# Side-chain replacements in a minibinder against a DUF3489 domain-containing protein

A surface rich in lysine and arginine asks two things of a binder: partners for its positive charges, and close nonpolar cover for the small residues and aliphatic stems between them. Such is the largely helical site considered here, on a DUF3489 domain-containing protein from Alphaproteobacteria.

Target sequence: MSTTESTSSVRPKPSSKLGIVLALLEKPQGASLAELVEVTGWLPHTTRAALTSLRKRGCAVVSEKAEGGGASVYRVRAEAA

Starting minibinder, 71 residues: QRIRRYGNLFEIFFDFKGMPNIIAYIELIEDGVLFDAENYYEIERRFSEKEQDEMIDYLIDLLIYRFGVHF

Backbone model:
Amino acid sequence: MSTTESTSSVRPKPSSKLGIVLALLEKPQGASLAELVEVTGWLPHTTRAALTSLRKRGCAVVSEKAEGGGASVYRVRAEAA
Amino acid sequence: QRIRRYGNLFEIFFDFKGMPNIIAYIELIEDGVLFDAENYYEIERRFSEKEQDEMIDYLIDLLIYRFGVHF
């Protein structure tokens, strides 16, 4: 039996740029903004807007500073509502 | 603030955290948004990453409430 409740969150298509962003954020290490920019080809601020779009779709996108400084790392956390 | 809509493109005139007269452009696309702004370089220099995320969230919430759009 598959869980087919497709309305709980609007998950973007895996082939779309937003879907690619989500896949990177689901990795344990997450992704930096620069990494997201590189894979999408979007401007940095458009890439930030994509993170907001995922949040509006129910993804718990969070940011954390990398140890030792440098760019923030973004990821999706399962405990966010 | 003042918002002009051109199909799927929104031009938003607003002030944010002491920076006046910001002009942002948000365009709805199939799976996401395109975002730009006049003088985005100045925005990046003036605001932290957290504040930039807050600004974008504010704009998107504004469009959702005013126009009923989905992202």

All structures and effects on binding are computed, and none has been measured. Each variant is built on and compared with the reference, the best design up to that point. Replacements are always in the binder, and target residues are labelled as such.

## Strand 4, helix 2 and the C terminus

When L34M is introduced, the predicted complex is about as tight as the starting one. L34, on strand 4, rests against target W42, and methionine keeps that contact while also reaching target T46. The extra reach brings no evident benefit, so leucine stays.

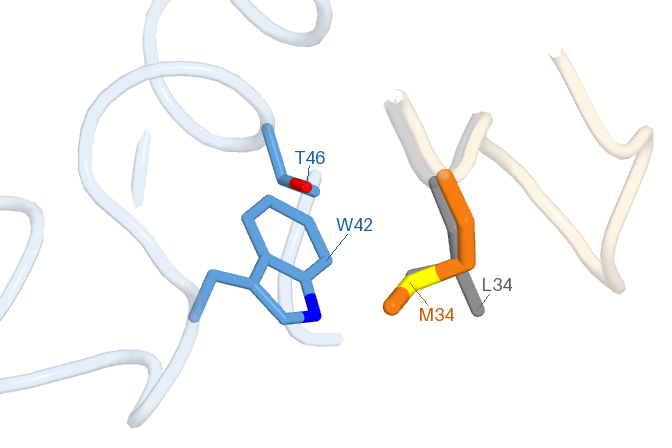
L34M beside target W42 and T46, with the old side chain in gray, the new one in orange and target residues in blue. Each close-up shows one of several predicted models, with close polar atoms joined by dashes; the text goes by what most predictions agree on, which may be fewer bonds.

The binder with I60M is a far stronger predicted hit than the reference. On helix 2, I60 lies against target T52 and K56, and methionine extends this footprint to target A49. Its longer, unbranched side chain probably fills space left open over the small alanine. Nearby, binder D53 settles against target R48, while binder Q52 loses its hydrogen bond to that arginine. I60M is carried forward.

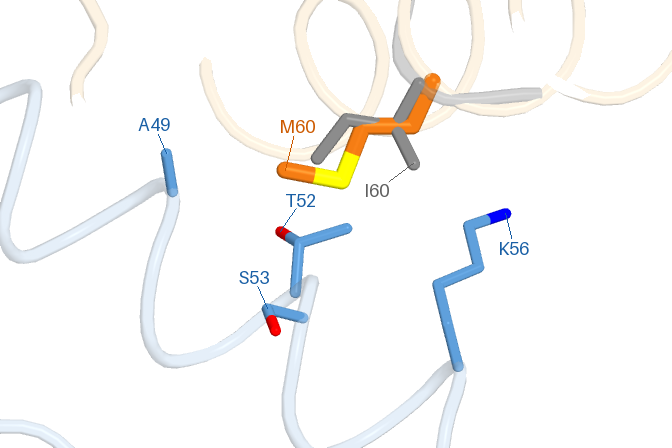
I60M with target A49, T52, S53 and K56.

Computed affinity after F71Y stands roughly level with that of the reference. The C-terminal F71 touches target S53 and makes backbone hydrogen bonds with target S53 and R57. Tyrosine adds contact with target K56 but gives up the bond to the serine, changes that may offset each other. The reference is unchanged.

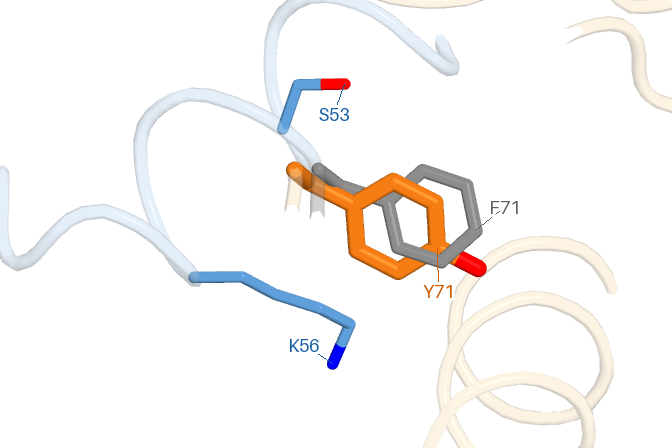
F71Y with target S53 and K56.

## The acidic loop and the center of the interface

Were the binder to take on D31N/L34N/E44D, the expected result would be weaker binding. Loop residue D31 touches target P12, hydrogen-bonds to the backbone of target K13 and forms a salt bridge with target R57; neutral asparagine merely lies against target S16. Binder L34 and E44 (helix 1) only graze the target in this reference, and their replacements touch it even less. The lost charge is a plausible cause, though it is not isolated here, and the variant is dropped.

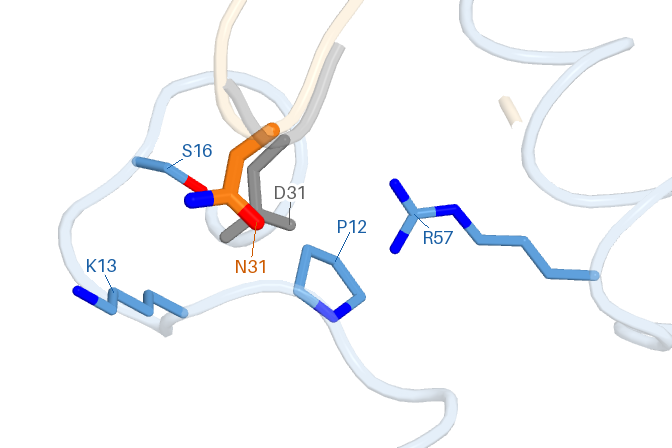
D31N with target P12, K13, S16 and R57.

The Y40W/Q52S/D53S variant is predicted to engage the target far less strongly than the reference does. In the reference, Y40 on helix 1 leans on target H45, while on helix 2 D53 pairs with target R48 and Q52 brushes it. The variant cannot be placed reliably, so its contacts are unknown. Loss of the carboxylate or a poor fit of the larger indole could each contribute. None of the replacements is kept.

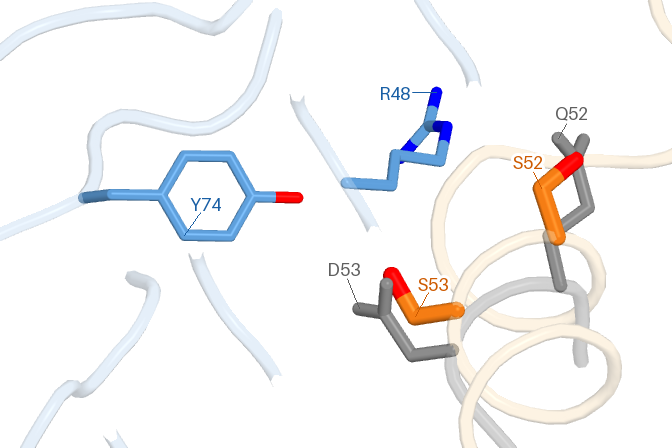
D53S and Q52S with target R48 and Y74.

When F35N is introduced, the modelled complex is weaker. F35, on strand 4, covers target H45 and A49 and makes a backbone hydrogen bond with target T46. Asparagine adds a backbone bond with the histidine but no longer packs against it, and binder E49 and I56 lose their hold on target R48. The ring appears to support packing beyond its own contacts, and it is retained.

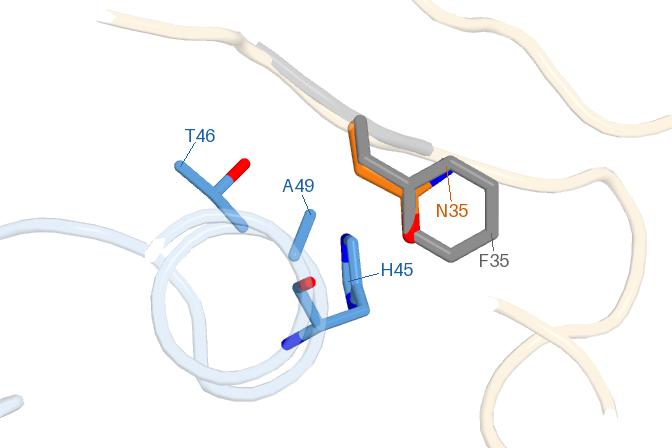
F35N with target H45, T46 and A49.

The binder with F35E is a weaker predicted hit than the reference. Glutamate still touches target A49, makes backbone bonds with target H45 and T46, and adds a side-chain hydrogen bond to the histidine. As with asparagine, however, packing against that histidine disappears, suggesting that polar bonds are a poor substitute for a broad nonpolar face. F35 again stays.

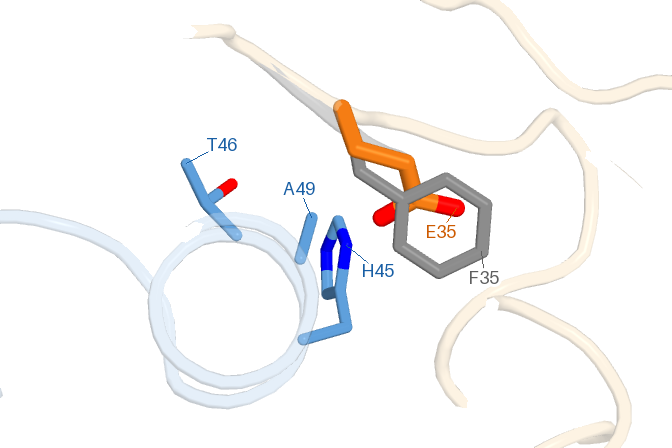
F35E with target H45, T46 and A49.

Predicted affinity after D31L/V33Q/Y40S stands far below that of the reference. Leucine cannot reproduce the salt bridge from D31 to target R57, glutamine puts a polar group where V33 of strand 4 meets target A49, and serine lacks the ring that Y40 lays on target H45. No dependable arrangement of the complex emerges, and the loss cannot be apportioned. The variant is discarded.

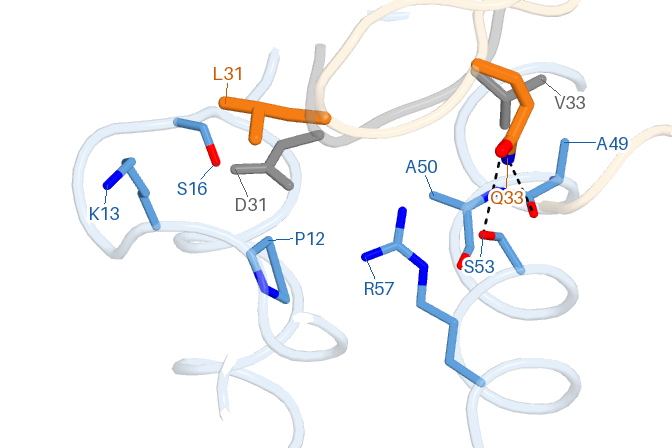
D31L and V33Q with target residues including P12, K13, A49 and R57.

## The binder helices and their neighbors

Were the binder to take on D57E/L59A/F71Y, the computed result would be an improvement in binding. On helix 2, E57 preserves the salt bridge that aspartate makes with target K56 and, being a methylene longer, also reaches target T52. Position 59 has no persistent target contact as either leucine or alanine, and Y71 again adds contact with target K56. Elsewhere, binder I56 gains target H45, V33 leaves target A49, and D31 shifts from target P12 and K13 toward S16. Since F71Y alone makes little difference, the gain probably involves the other replacements or the combination. All three enter the reference.

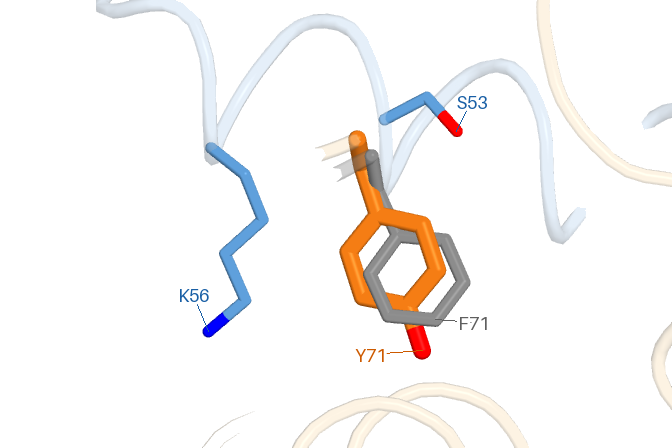
F71Y, as part of D57E/L59A/F71Y, with target S53 and K56.

The E42L variant is modelled as engaging the target more strongly than the reference does. Neither glutamate nor leucine at this helix 1 position makes lasting contact with the target, so direct contacts do not explain the gain. Binder D31 does recover target P12 and its hydrogen bond to the backbone of target K13, which may reflect an indirect effect through the binder's fold. E42L is carried forward.

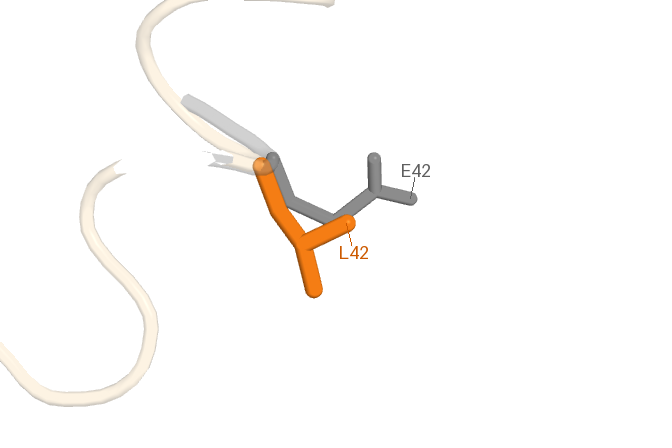
E42L, with no target residue near enough to be drawn.

When I56V is introduced, the complex is predicted to be weaker. From helix 2, I56 spans target H45, R48 and A49; valine, one carbon smaller, no longer reaches the histidine. The acidic loop also loosens, as binder E30 loses its salt bridge with target K13 and D31 leaves target P12 and K13. The full bulk of isoleucine seems to help seat the binder, and it stays.

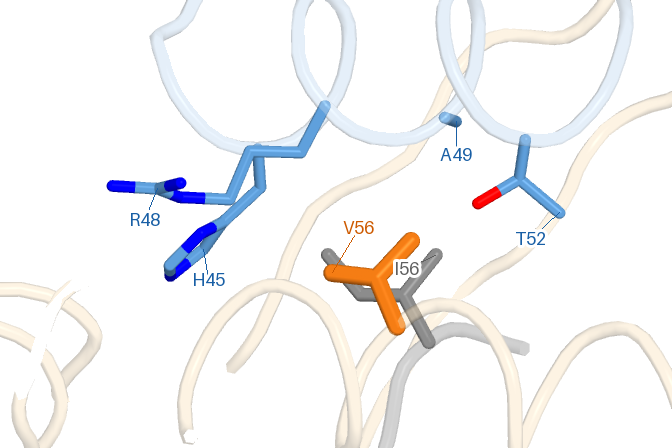
I56V with target H45, R48, A49 and T52.

The binder with D36S/E49D/I64Q is a weaker computed hit than the reference. D36, on strand 4, lies against target L43 and H45 and hydrogen-bonds to the latter, whereas serine makes no sustained contact. On helix 2, D49 keeps the salt bridge to target R48 and the hydrogen bond to target S72, but packs against the serine instead of the arginine. Q64 exchanges nonpolar contact with target K56 for a hydrogen bond, and binder E57 loses its salt bridge to that lysine. The new hydrogen bonds apparently fail to repay these losses, though no single replacement can be blamed. The reference stands.

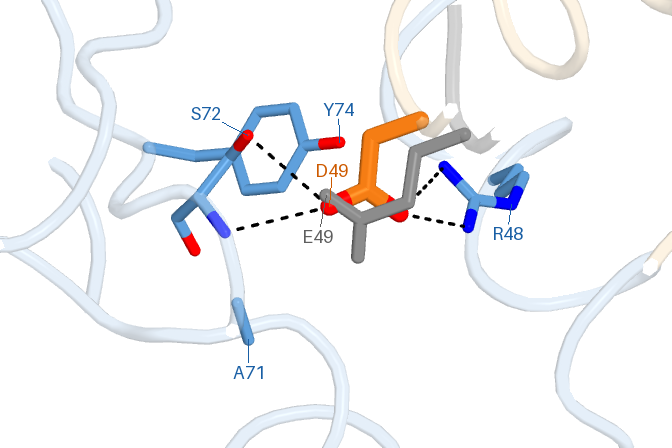
E49D with target R48, A71, S72 and Y74.

Expected affinity after Y40R stands below that of the reference. Arginine lies against target H45 as tyrosine does, and binder I43 and Q52 gain contacts with that histidine. However, binder D31 loses target P12, K13 and R57. An added positive charge near this basic surface may disturb how the binder sits, so local contacts survive while distant ones suffer. Y40 is retained.

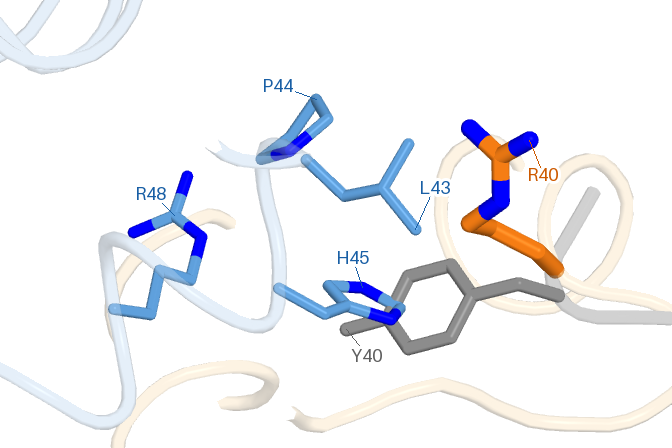
Y40R with target L43, P44, H45 and R48.

## Around the target's basic side chains

Were the binder to take on L34V/E49K/D61N, the predicted result would be a large loss of binding. In the reference, E49 and D61 on helix 2 pair with target R48 and K56 respectively, while L34 only skims target W42 and T46. The variant has no trustworthy bound geometry. Reversing one charge and neutralizing another is a likely cause, although the replacements are not separated, and none is kept.

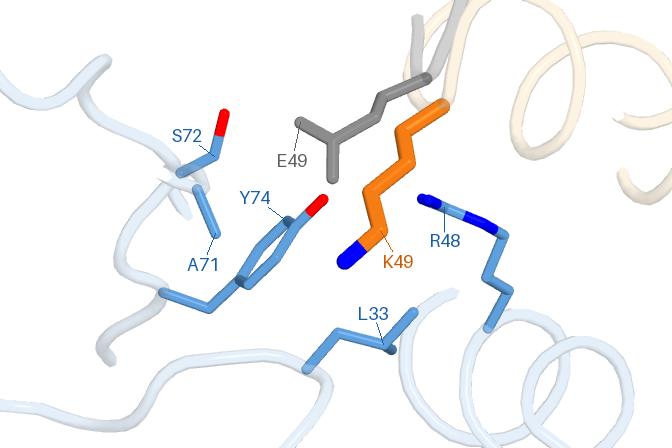
E49K, with the variant laid onto the reference's pose, near target L33, R48, A71, S72 and Y74.

The D31Q variant is expected to engage the target far less strongly than the reference does. Glutamine keeps contact with target S16 and bonds to the backbone of target K17, but abandons target P12, the K13 backbone and the R57 salt bridge. The binder shifts, and its D36 stops packing against target H45. Together with the variants containing asparagine or leucine here, this single replacement suggests that the loop needs a short, negatively charged side chain. D31 stays.

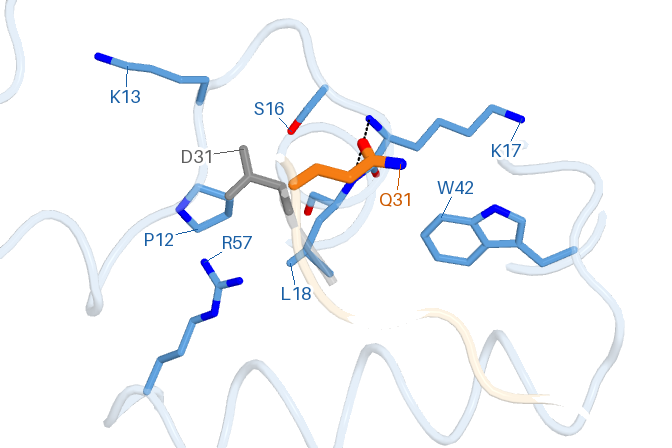
D31Q with target residues including P12, K13, S16, K17 and R57.

When Q52L is introduced, the modelled complex is far weaker. Q52 only brushes target R48, while leucine packs against it, so the contacts do not account for the loss. One possibility is that a nonpolar group is unwelcome beside the charge pairs that binder E49 and D53 form with this arginine. Glutamine is retained.

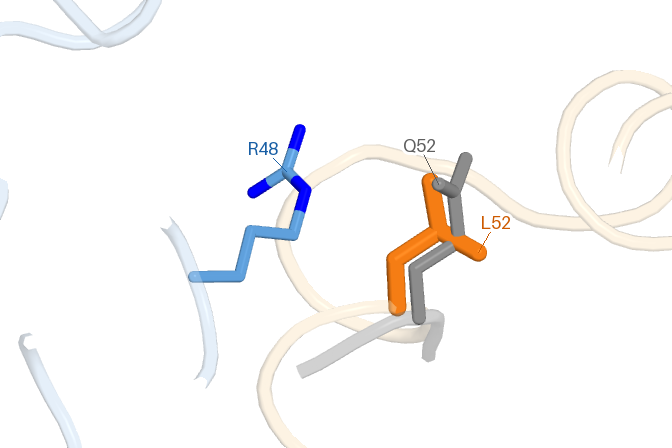
Q52L with target R48.

## The interface as a whole

The best design overall carries E42L/D57E/L59A/I60M/F71Y. It is predicted to bind far better than the starting design, and its interface is modelled with confidence.

Final sequence: QRIRRYGNLFEIFFDFKGMPNIIAYIELIEDGVLFDAENYYLIERRFSEKEQDEMIEYAMDLLIYRFGVHY

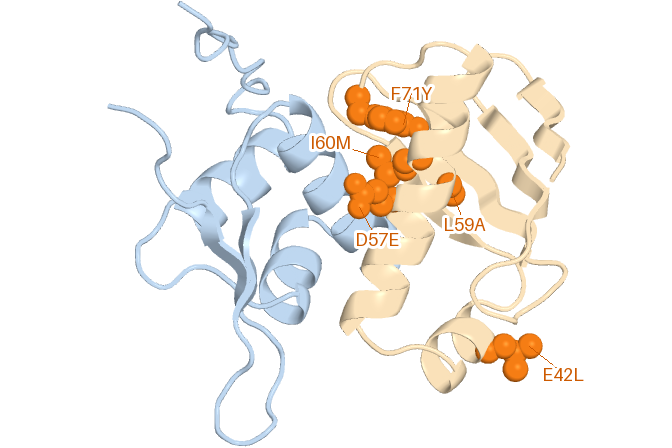
The whole final complex, with the target in pale blue, the binder in pale orange and side chains that differ from the start as orange spheres.

The predictions favor a nonpolar center surrounded by carboxylates. At the center, binder F35 and Y40 set aromatic rings against target H45, I56 spans target H45, R48 and A49, and a long, flexible M60 covers target A49 and T52. Around them, binder E30 pairs with target K13, D31 with target R57, E49 and D53 with target R48, and E57 and D61 with target K56. Binder D36 hydrogen-bonds to target H45, while I64 and Y71 rest on target K56. Among these acids, only D31 is tested by a single replacement; the case for the others rests on contacts and combined variants.

The predictions disfavor neutralizing or reversing these charges, making position 35 polar, shortening I56, or placing arginine at 40 or leucine at 52. They tolerate methionine at 34 and either phenylalanine or tyrosine at 71, and they prefer leucine to glutamate at 42, outside the contact surface.